# Reshaping a nanobody against TusB, one mutant at a time

The target is TusB, a subunit of the sulfurtransferase complex, from Kushneria.

Target sequence: MNTLHLVNRSPFATRILDELAAAVCEGDHVLLIEDGVYAACGTALSDFPKGIKLWALEEDCVSRGIVPSEFPKRVDMAGFVDLTARAHRCVSWF

Starting nanobody, numbered sequentially like the target: QVQLQESGGGLVQPGGSLRLSCTASESISDIFYMGWYRQISGKERELVARIFSISGGTDYSDSVKGRFTITRDNTKNTVYLQMNSLKRGDTAVYYCNADFYPPSTDDDIWGQGTQVTVSS

Every structure and every verdict on binding below is computed; none of it has been measured in a laboratory.

## Y101L

Tyr101 sits in CDR3. In the starting design it hydrogen-bonds to the target's Asp82 and packs against Asp82, Leu83 and Arg86, all on one helix. Leucine keeps some greasy bulk but has no ring and no hydroxyl. If we make Y101L, do we lose affinity?

No, predicted affinity is about the same, and the starting design stays the running best. Leu101 keeps only the packing on Arg86, while the binder's Ile31 gains a backbone hydrogen bond to that same arginine. That new bond may offset part of what the tyrosine gave up.

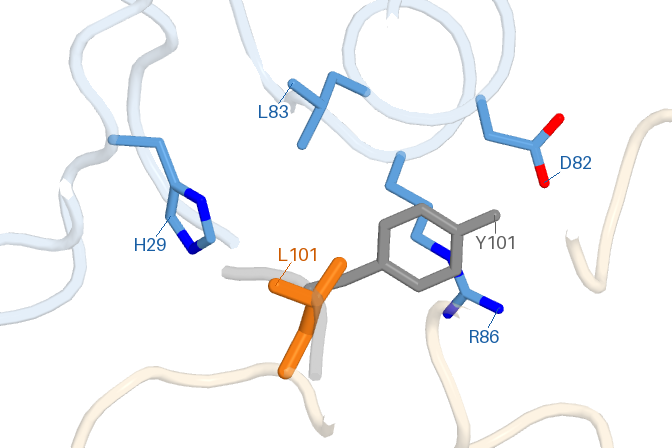
Y101L in close-up, with the old side chain in gray, the new one in orange and target residues His29, Asp82, Leu83 and Arg86 in blue. These views use one predicted model apiece and draw its polar contacts as dashes; a bond that most other predictions lack is treated as absent in the text.

## F32V and T105Y

Phe32, in CDR1, packs on a broad patch of the target: Trp55, Val75, Gly79, Asp82 and Leu83. Thr105, in CDR3, packs on the target's Gly51. This mutant shrinks the first and enlarges the second. Does the F32V, T105Y variant hold on to the target more tightly?

Seemingly not; its predicted grip loosens, and the mutations are dropped. The model offers no pose reliable enough to read new contacts from. Valine is smaller than phenylalanine and not aromatic, so it probably covers that patch less well, but the two changes can't be separated.

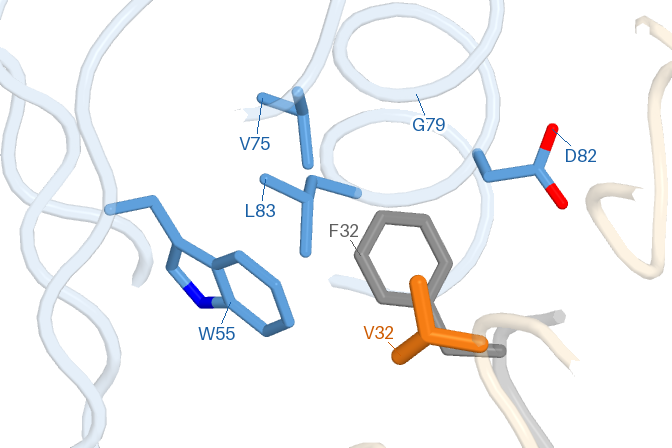
F32V in close-up, beside target residues Trp55, Val75, Gly79, Asp82 and Leu83.

## D30A and F52N

Asp30, in CDR1, only grazes the target's Arg86. Phe52, in CDR2, does more, packing on Ala78, Gly79 and Asp82. Alanine removes a charge at 30, and asparagine puts a small polar group where a ring was. How does D30A with F52N look for binding?

Poor: binding is predicted to deteriorate, and the running best stands. Again the modelled pose is too uncertain to give contacts. The likelier loss is at 52, where asparagine can't replace the ring's packing, though no mutant tests it alone.

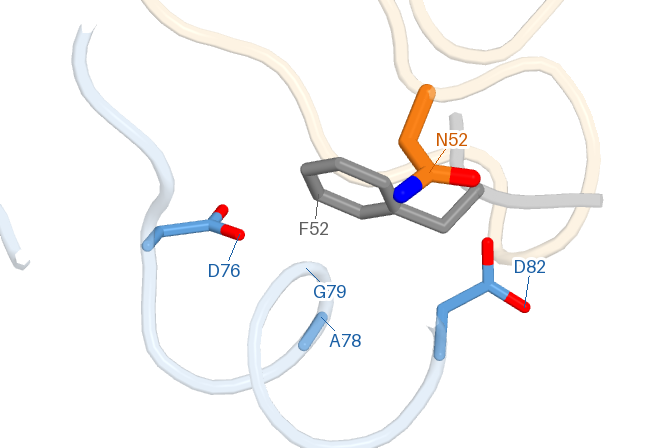
F52N in close-up, with target residues Asp76, Ala78, Gly79 and Asp82.

## Y33W and S55K

Tyr33, in CDR1, packs on the target's Trp55 and hydrogen-bonds to Lys73. Ser55, in CDR2, hydrogen-bonds to Asp82 through both its backbone and its side chain. The mutant places a larger ring at 33 and a long, positive chain at 55. We'd welcome a second opinion here: does the pair make the binder stick better to the target?

No, it is predicted to make binding much worse, so neither mutation is kept. No trustworthy pose comes with that verdict. Both new side chains are bulkier than the old ones, and crowding is a reasonable guess. Charge alone doesn't explain it, since a lysine near Asp82 ought to be welcome.

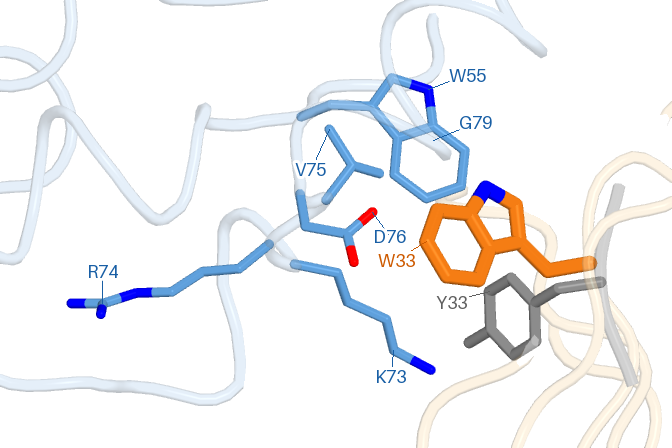
Y33W in close-up, with target residues Trp55, Lys73, Arg74, Val75, Asp76 and Gly79.

## G57P and D106T

Gly57, in CDR2, lightly brushes the target's Ala78. Asp106, in CDR3, makes a backbone hydrogen bond to Lys53. One mutation brings in proline, and the other swaps an acid for a neutral side chain. Does G57P with D106T leave binding unchanged?

No, predicted binding goes down sharply, and the running best is untouched. With no dependable pose, the contacts can't say why. One possibility is that losing a negative charge near the target's lysines hurts.

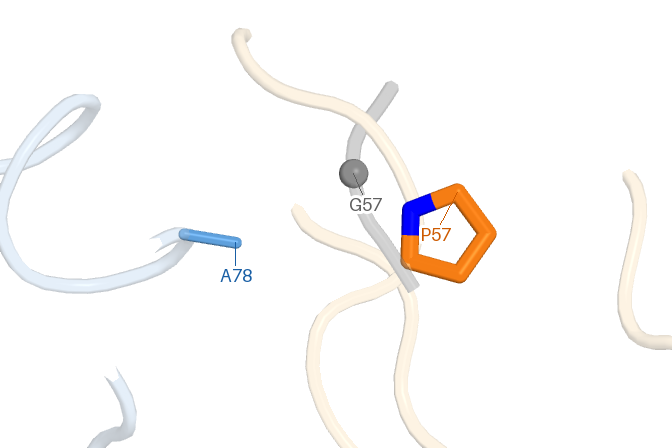
G57P laid onto the earlier design's pose, near target residue Ala78.

## S29P, F52Y, N97D and F100I

Four mutations arrive together. In CDR1, Ser29 makes a backbone hydrogen bond to the target's Arg86. In CDR2, Phe52 packs on Ala78, Gly79 and Asp82. In CDR3, Asn97 skims Lys73, and Phe100 lightly meets His29, Lys53 and Trp55. If we make all four changes, do we lose affinity?

No, we gain it, by prediction, and this mutant becomes the running best. Tyr52 keeps the packing of Phe52 and adds a hydrogen bond to the target's Asp76. Asp97 still only skims Lys73, while Pro29 and Ile100 hold no lasting contact. Elsewhere, the binder's Asp108 gains a salt bridge with Lys53, though Tyr101 loses its contacts with Asp82. The extra hydroxyl at 52 is a plausible help, but no single mutation earns the credit.

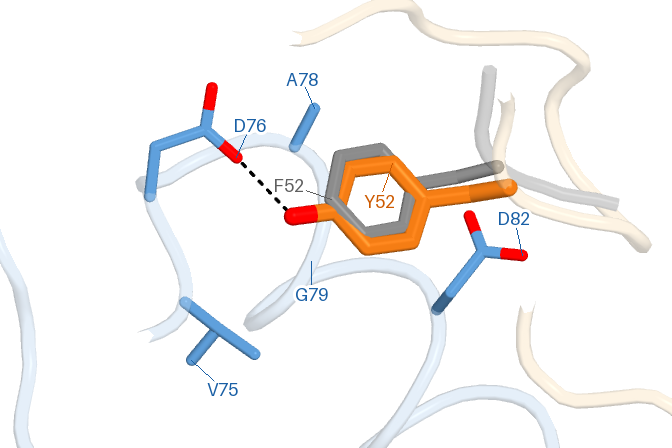
F52Y in close-up, with target residues Val75, Asp76, Ala78, Gly79 and Asp82.

## I54R and G57S

Both positions are in CDR2. Ile54 makes a backbone hydrogen bond to the target's Asp82 and packs on Ala85 and Arg86. Gly57 has no steady contact in the running best. The mutant introduces a long positive chain at 54 and a small hydroxyl at 57. Does the I54R, G57S variant hold on to the target more tightly?

Seemingly yes: binding is predicted to improve, and both mutations are carried forward. Arg54 packs on Asp82 and Arg86, and Ser57 just reaches Ala78. Further off, the binder's Glu44 now hydrogen-bonds to the backbone of Glu70, while Asp30 gives up a salt bridge with Arg86. A positive side chain beside Asp82 makes sense on charge, although Arg86 is a less natural neighbor for it.

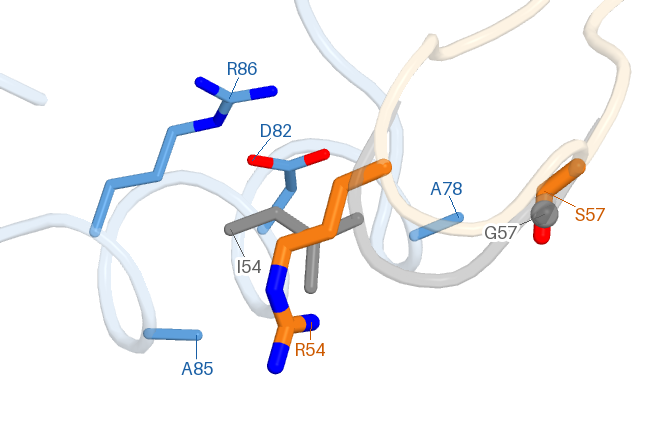
I54R and G57S in close-up, with target residues Asp82, Ala85, Arg86 and Ala78.

## I31W, Y33W, Y52S and D59R

In the running best, Ile31 makes a backbone hydrogen bond to the target's Arg86. Tyr33 packs on Trp55 and hydrogen-bonds to Lys73. Tyr52 hydrogen-bonds to Asp76 and packs on Ala78 and Gly79. Asp59 packs on Asp76 despite their matching negative charges. The mutant changes all four. How does this combination look for binding?

Very poor; binding is predicted to fall a long way, and nothing is kept. The model settles on no clear pose. Serine at 52 gives up a ring that had packed on the helix, a likely part of the loss. Arginine at 59 should suit Asp76 better on charge, yet it doesn't rescue the group.

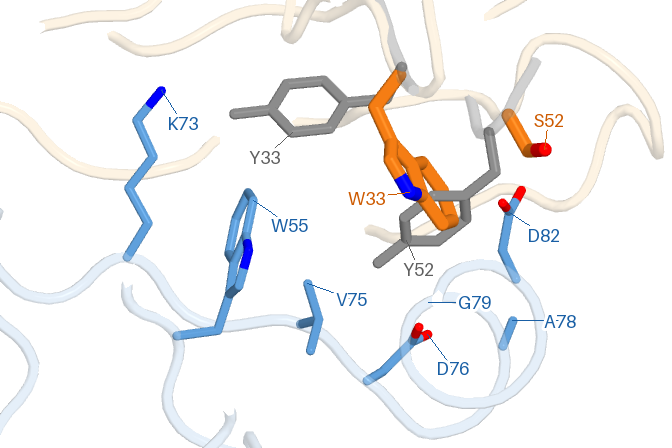
Y52S and Y33W laid onto the earlier design's pose, with target residues Trp55, Lys73, Val75, Asp76, Ala78, Gly79 and Asp82.

## R50W and P103A

Arg50, in CDR2, packs on the target's Val75, and its side chain hydrogen-bonds to the backbone of Arg74. Pro103, in CDR3, packs on Gly27, His29, Gly51 and Lys53. Tryptophan trades charge for a large ring, and alanine trims the proline. Would a colleague be right to expect this pair to stick better to the target?

No, the prediction is much worse binding, and the running best stays. Trp50 merely skims Glu58 and Arg74, while Ala103 keeps only Gly27 and Lys53. Tyr33 also loses its hydrogen bond to Lys73. Tryptophan probably can't stand in for arginine's polar contact, but the smaller residue at 103 may share the blame.

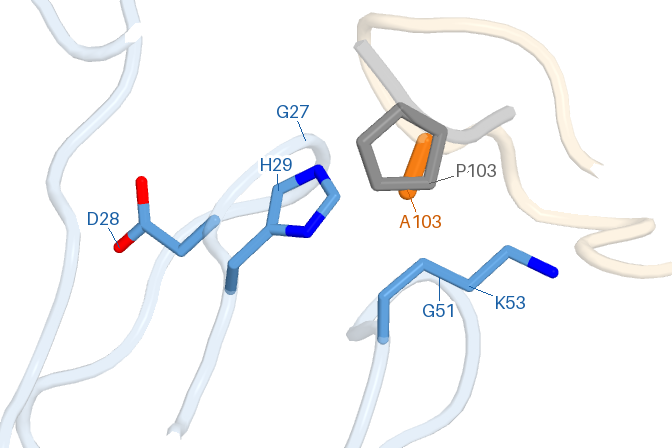
P103A in close-up, with target residues Gly27, Asp28, His29, Gly51 and Lys53.

## D30P and Y101T

Asp30 lightly touches the target's Arg86. Tyr101 now packs on His29, Leu83 and Arg86. The mutant puts proline at 30 and a small polar residue at 101. Does D30P with Y101T leave binding unchanged?

No, predicted binding goes down, and by a lot; the running best is retained. Pro30 has no steady contact, and Thr101 reaches only Arg86. Threonine's smaller size explains the lost packing. Yet leucine at 101 left a similar remnant in the starting design at no clear cost, so the contacts don't fully account for this drop.

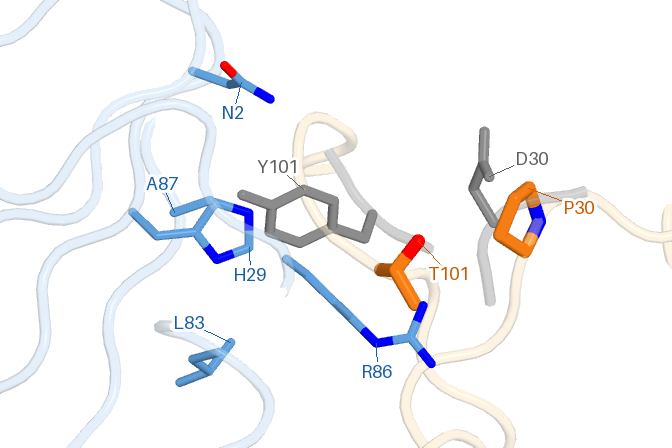
Y101T and D30P in close-up, with target residues Asn2, His29, Leu83, Arg86 and Ala87.

## P102D

Pro102, in CDR3, packs on the target's Asn2 and Gly27. Aspartate replaces that compact, nonpolar residue with a negative charge. If we make P102D, do we lose affinity?

No, we gain it, according to the prediction, and P102D joins the running best. Asp102 itself barely meets Gly27. Its neighbors do more: Tyr101 hydrogen-bonds to Asn2, Ile100 makes a backbone hydrogen bond to Lys53, and Asp30 forms a salt bridge with Arg86. As the only change, P102D can take the credit, and its benefit looks mostly indirect.

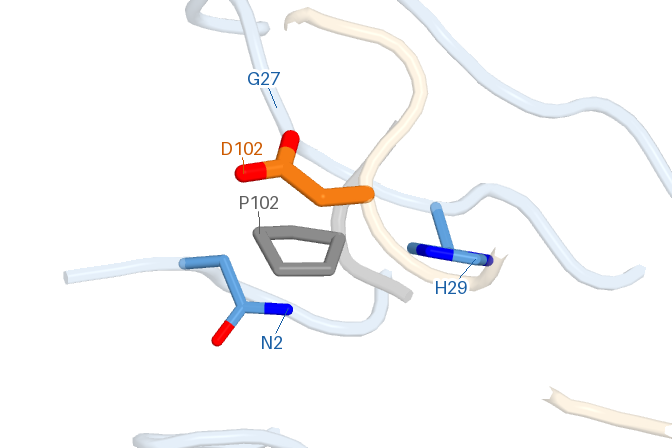
P102D in close-up, with target residues Asn2, Gly27 and His29.

## Y52H and D99L

Tyr52 hydrogen-bonds to the target's Asp76 and packs on Ala78 and Gly79. Asp99, in CDR3, forms salt bridges with Lys53 and Lys73 and packs on Trp55. The mutant shrinks the first ring and swaps the acid for a greasy side chain. Does the Y52H, D99L variant hold on to the target more tightly?

Seemingly yes; the predicted grip improves, and both mutations enter the running best. His52 packs on Ala78 and Asp82 and hydrogen-bonds to Asp82. Leu99 packs on Trp55 and Lys73. Tyr33 turns to Val75 and the backbone of Asp76. Leucine beside Trp55 is a sensible nonpolar match that may repay the lost salt bridges, though the two mutations aren't separated.

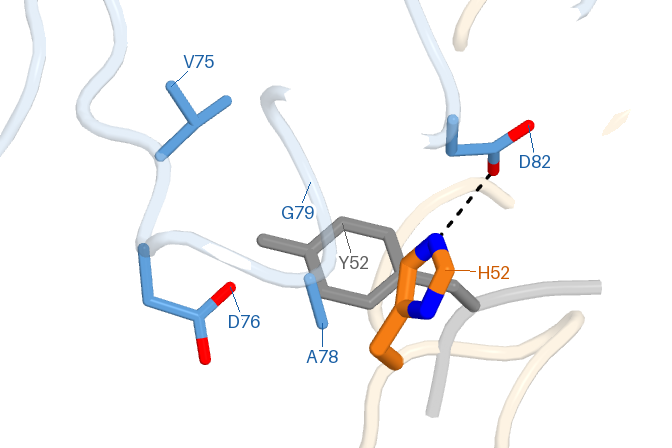
Y52H in close-up, with target residues Val75, Asp76, Ala78, Gly79 and Asp82.

## Y33F and Y101F

Tyr33 now packs on the target's Val75 and Asp76 and hydrogen-bonds to Asp76. Tyr101 hydrogen-bonds to Asn2 and packs on His29, Leu83 and Arg86. Each mutation removes just a hydroxyl. How does Y33F with Y101F look for binding?

Poor, and markedly so: binding is predicted to drop far, and the running best holds. Phe33 packs only on Val75. Phe101 keeps its packing and gains a backbone hydrogen bond to His29, but loses Asn2. The missing hydroxyls are the likely cause, without showing which matters more.

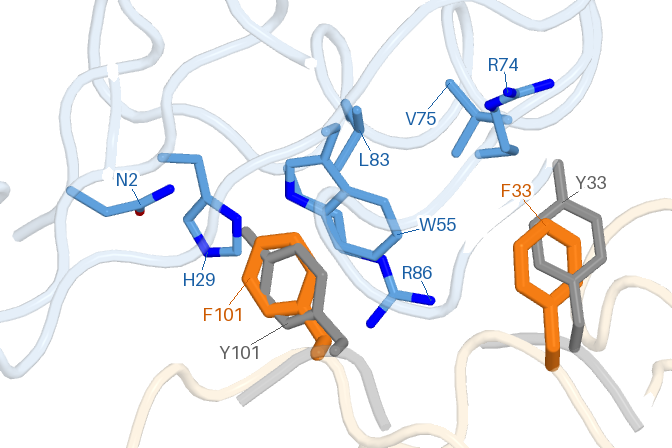
Y101F and Y33F in close-up, with target residues Asn2, His29, Trp55, Arg74, Val75, Leu83 and Arg86.

## L99A and D106E

Leu99 packs on the target's Trp55 and Lys73. Asp106 makes a backbone hydrogen bond to Lys73. One mutation shortens a greasy side chain, and the other lengthens an acidic one. Does this pair make the binder stick better to the target?

No, it is predicted to make binding worse, and the running best is unchanged. Ala99 loses Trp55, and Glu106 only grazes Lys50, Gly51 and Lys53. Alanine is probably too small to cover the tryptophan, but the change at 106 could contribute.

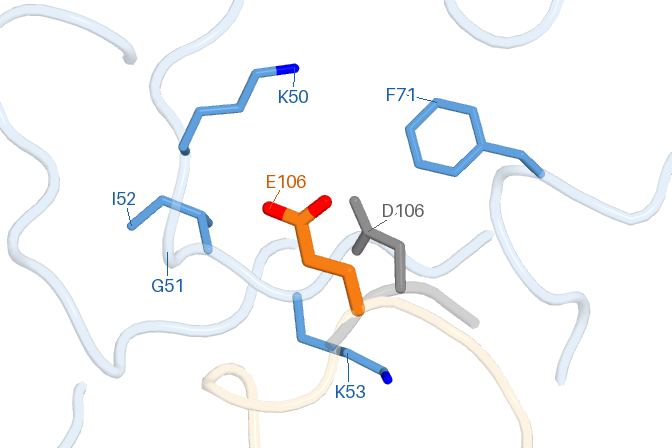
D106E in close-up, with target residues Lys50, Gly51, Ile52, Lys53 and Phe71.

## S55N and Y101V

Ser55 now touches the target's Ala78 only lightly. Tyr101 has its hydrogen bond to Asn2 and its packing on His29, Leu83 and Arg86. Asparagine is a modest enlargement at 55; valine is a large cut at 101. Does S55N with Y101V leave binding unchanged?

No, binding goes down steeply in the prediction, and both are discarded. Asn55 behaves much as serine did. Val101 packs only on Arg86, with a backbone hydrogen bond to His29. The visible losses therefore sit at 101, where valine lacks both ring and hydroxyl, but the pair was never split.

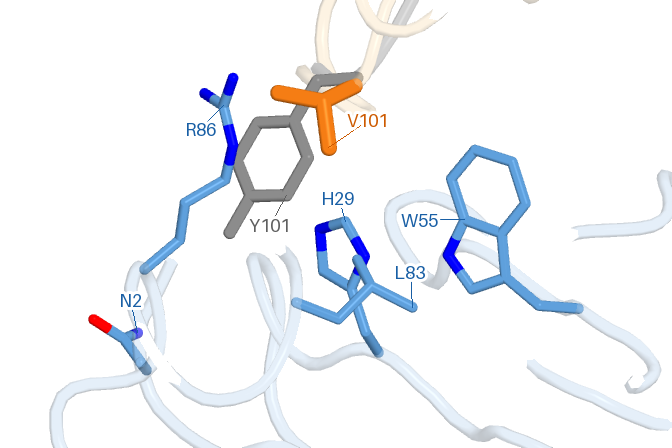
Y101V in close-up, with target residues Asn2, His29, Trp55, Leu83 and Arg86.

## R54M, D59Y, Y101F and D102S

Arg54 packs on the target's Asp82 and Arg86 and forms a salt bridge with Asp82. Asp59 lies near the like-charged Asp76. Tyr101 holds Asn2, His29, Leu83 and Arg86, and Asp102 brushes Lys53. The mutant removes three charges and one hydroxyl. If we make these changes, do we lose affinity?

Yes, predicted affinity falls heavily, and the running best survives. The whole pose shifts. Met54 packs on Ala78 and Asp82 without a salt bridge, Tyr59 finds Val62, Phe101 adds Met1 but loses the bond to Asn2, and Ser102 makes a backbone hydrogen bond to Lys53. Lost charge pairing at 54 is one likely factor among several.

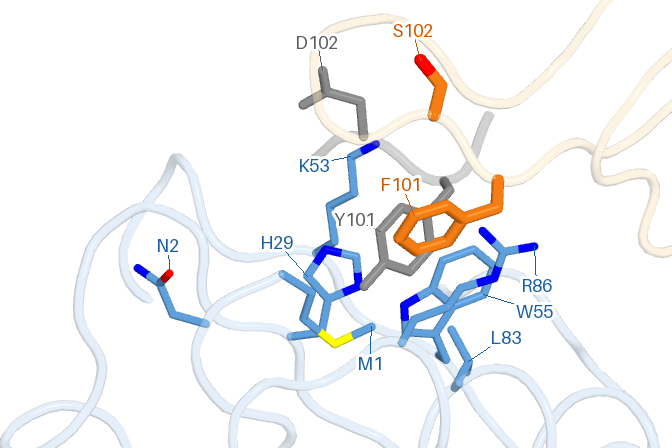
Y101F and D102S in close-up, with target residues Met1, Asn2, His29, Lys53, Trp55, Leu83 and Arg86.

## Y33H, R54S, Y101D and D106Q

In the running best, Tyr33 holds the target's Val75 and Asp76, Arg54 pairs with Asp82, Tyr101 holds Asn2, His29, Leu83 and Arg86, and Asp106 makes its backbone bond to Lys73. All four change here. Does this variant hold on to the target more tightly?

Seemingly not; its predicted grip loosens greatly, and none of the four is adopted. His33 has no steady contact, and Ser54 keeps just a hydrogen bond to Asp82. Asp101 gains a salt bridge with Arg86, and Gln106 reaches the backbones of Ile52 and Leu54. These new polar contacts probably don't make up for the lost tyrosine packing.

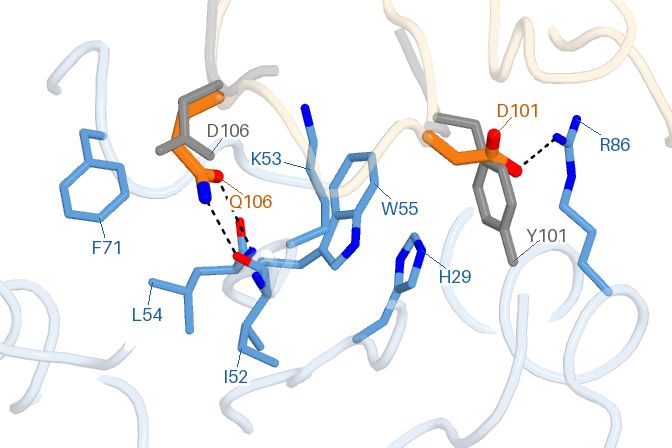
Y101D and D106Q in close-up, with target residues His29, Ile52, Lys53, Leu54, Trp55, Phe71 and Arg86.

## The best design overall

The overall best is the mutant that added Y52H and D99L. It carries S29P, F52H, I54R, G57S, N97D, D99L, F100I and P102D relative to the start, and is predicted to bind far better.

Best design: QVQLQESGGGLVQPGGSLRLSCTASESIPDIFYMGWYRQISGKERELVARIHSRSGSTDYSDSVKGRFTITRDNTKNTVYLQMNSLKRGDTAVYYCDALIYDPSTDDDIWGQGTQVTVSS

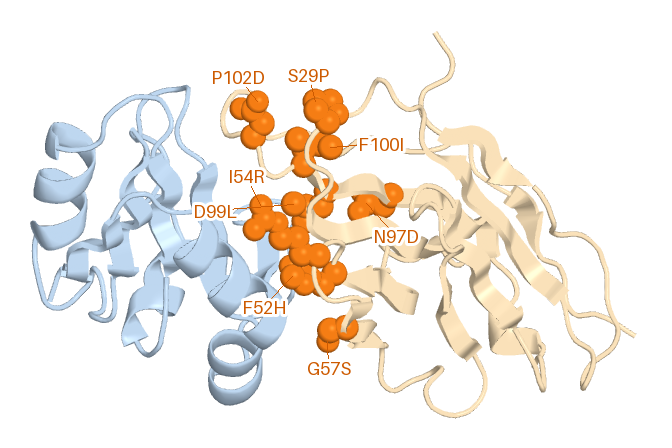
The whole complex, with the target in pale blue, the binder in pale orange and the side chains that differ from the start as orange spheres.

## What this target wants from a binder

For the target's helix from Ala78 to Arg86, the predictions favor a ring at 32 and 52, and a positive charge at 54 beside Asp82. At 52, phenylalanine, tyrosine and histidine all appear in running bests, while asparagine and serine appear only in mutants that fell.

They favor tyrosine at 33, next to Val75 and Asp76; tryptophan, phenylalanine and histidine there all came in losing groups. Tyrosine at 101 also looks valuable in the improved design. Leucine was tolerated at the start, but later replacements all arrived with other mutations in weaker designs.

Around Trp55 and the lysines, the predictions favor a mid-sized greasy residue at 99 and aspartate at 102 and 106. Only the gain at 102 was isolated. Arg50 and Pro103 look worth keeping, though they were changed only together.

What to avoid is cutting away aromatic bulk, dropping the tyrosine hydroxyls, or assuming that a new salt bridge repays lost packing. Position 59 remains open: its aspartate sits near Asp76, but its replacements were never tried alone.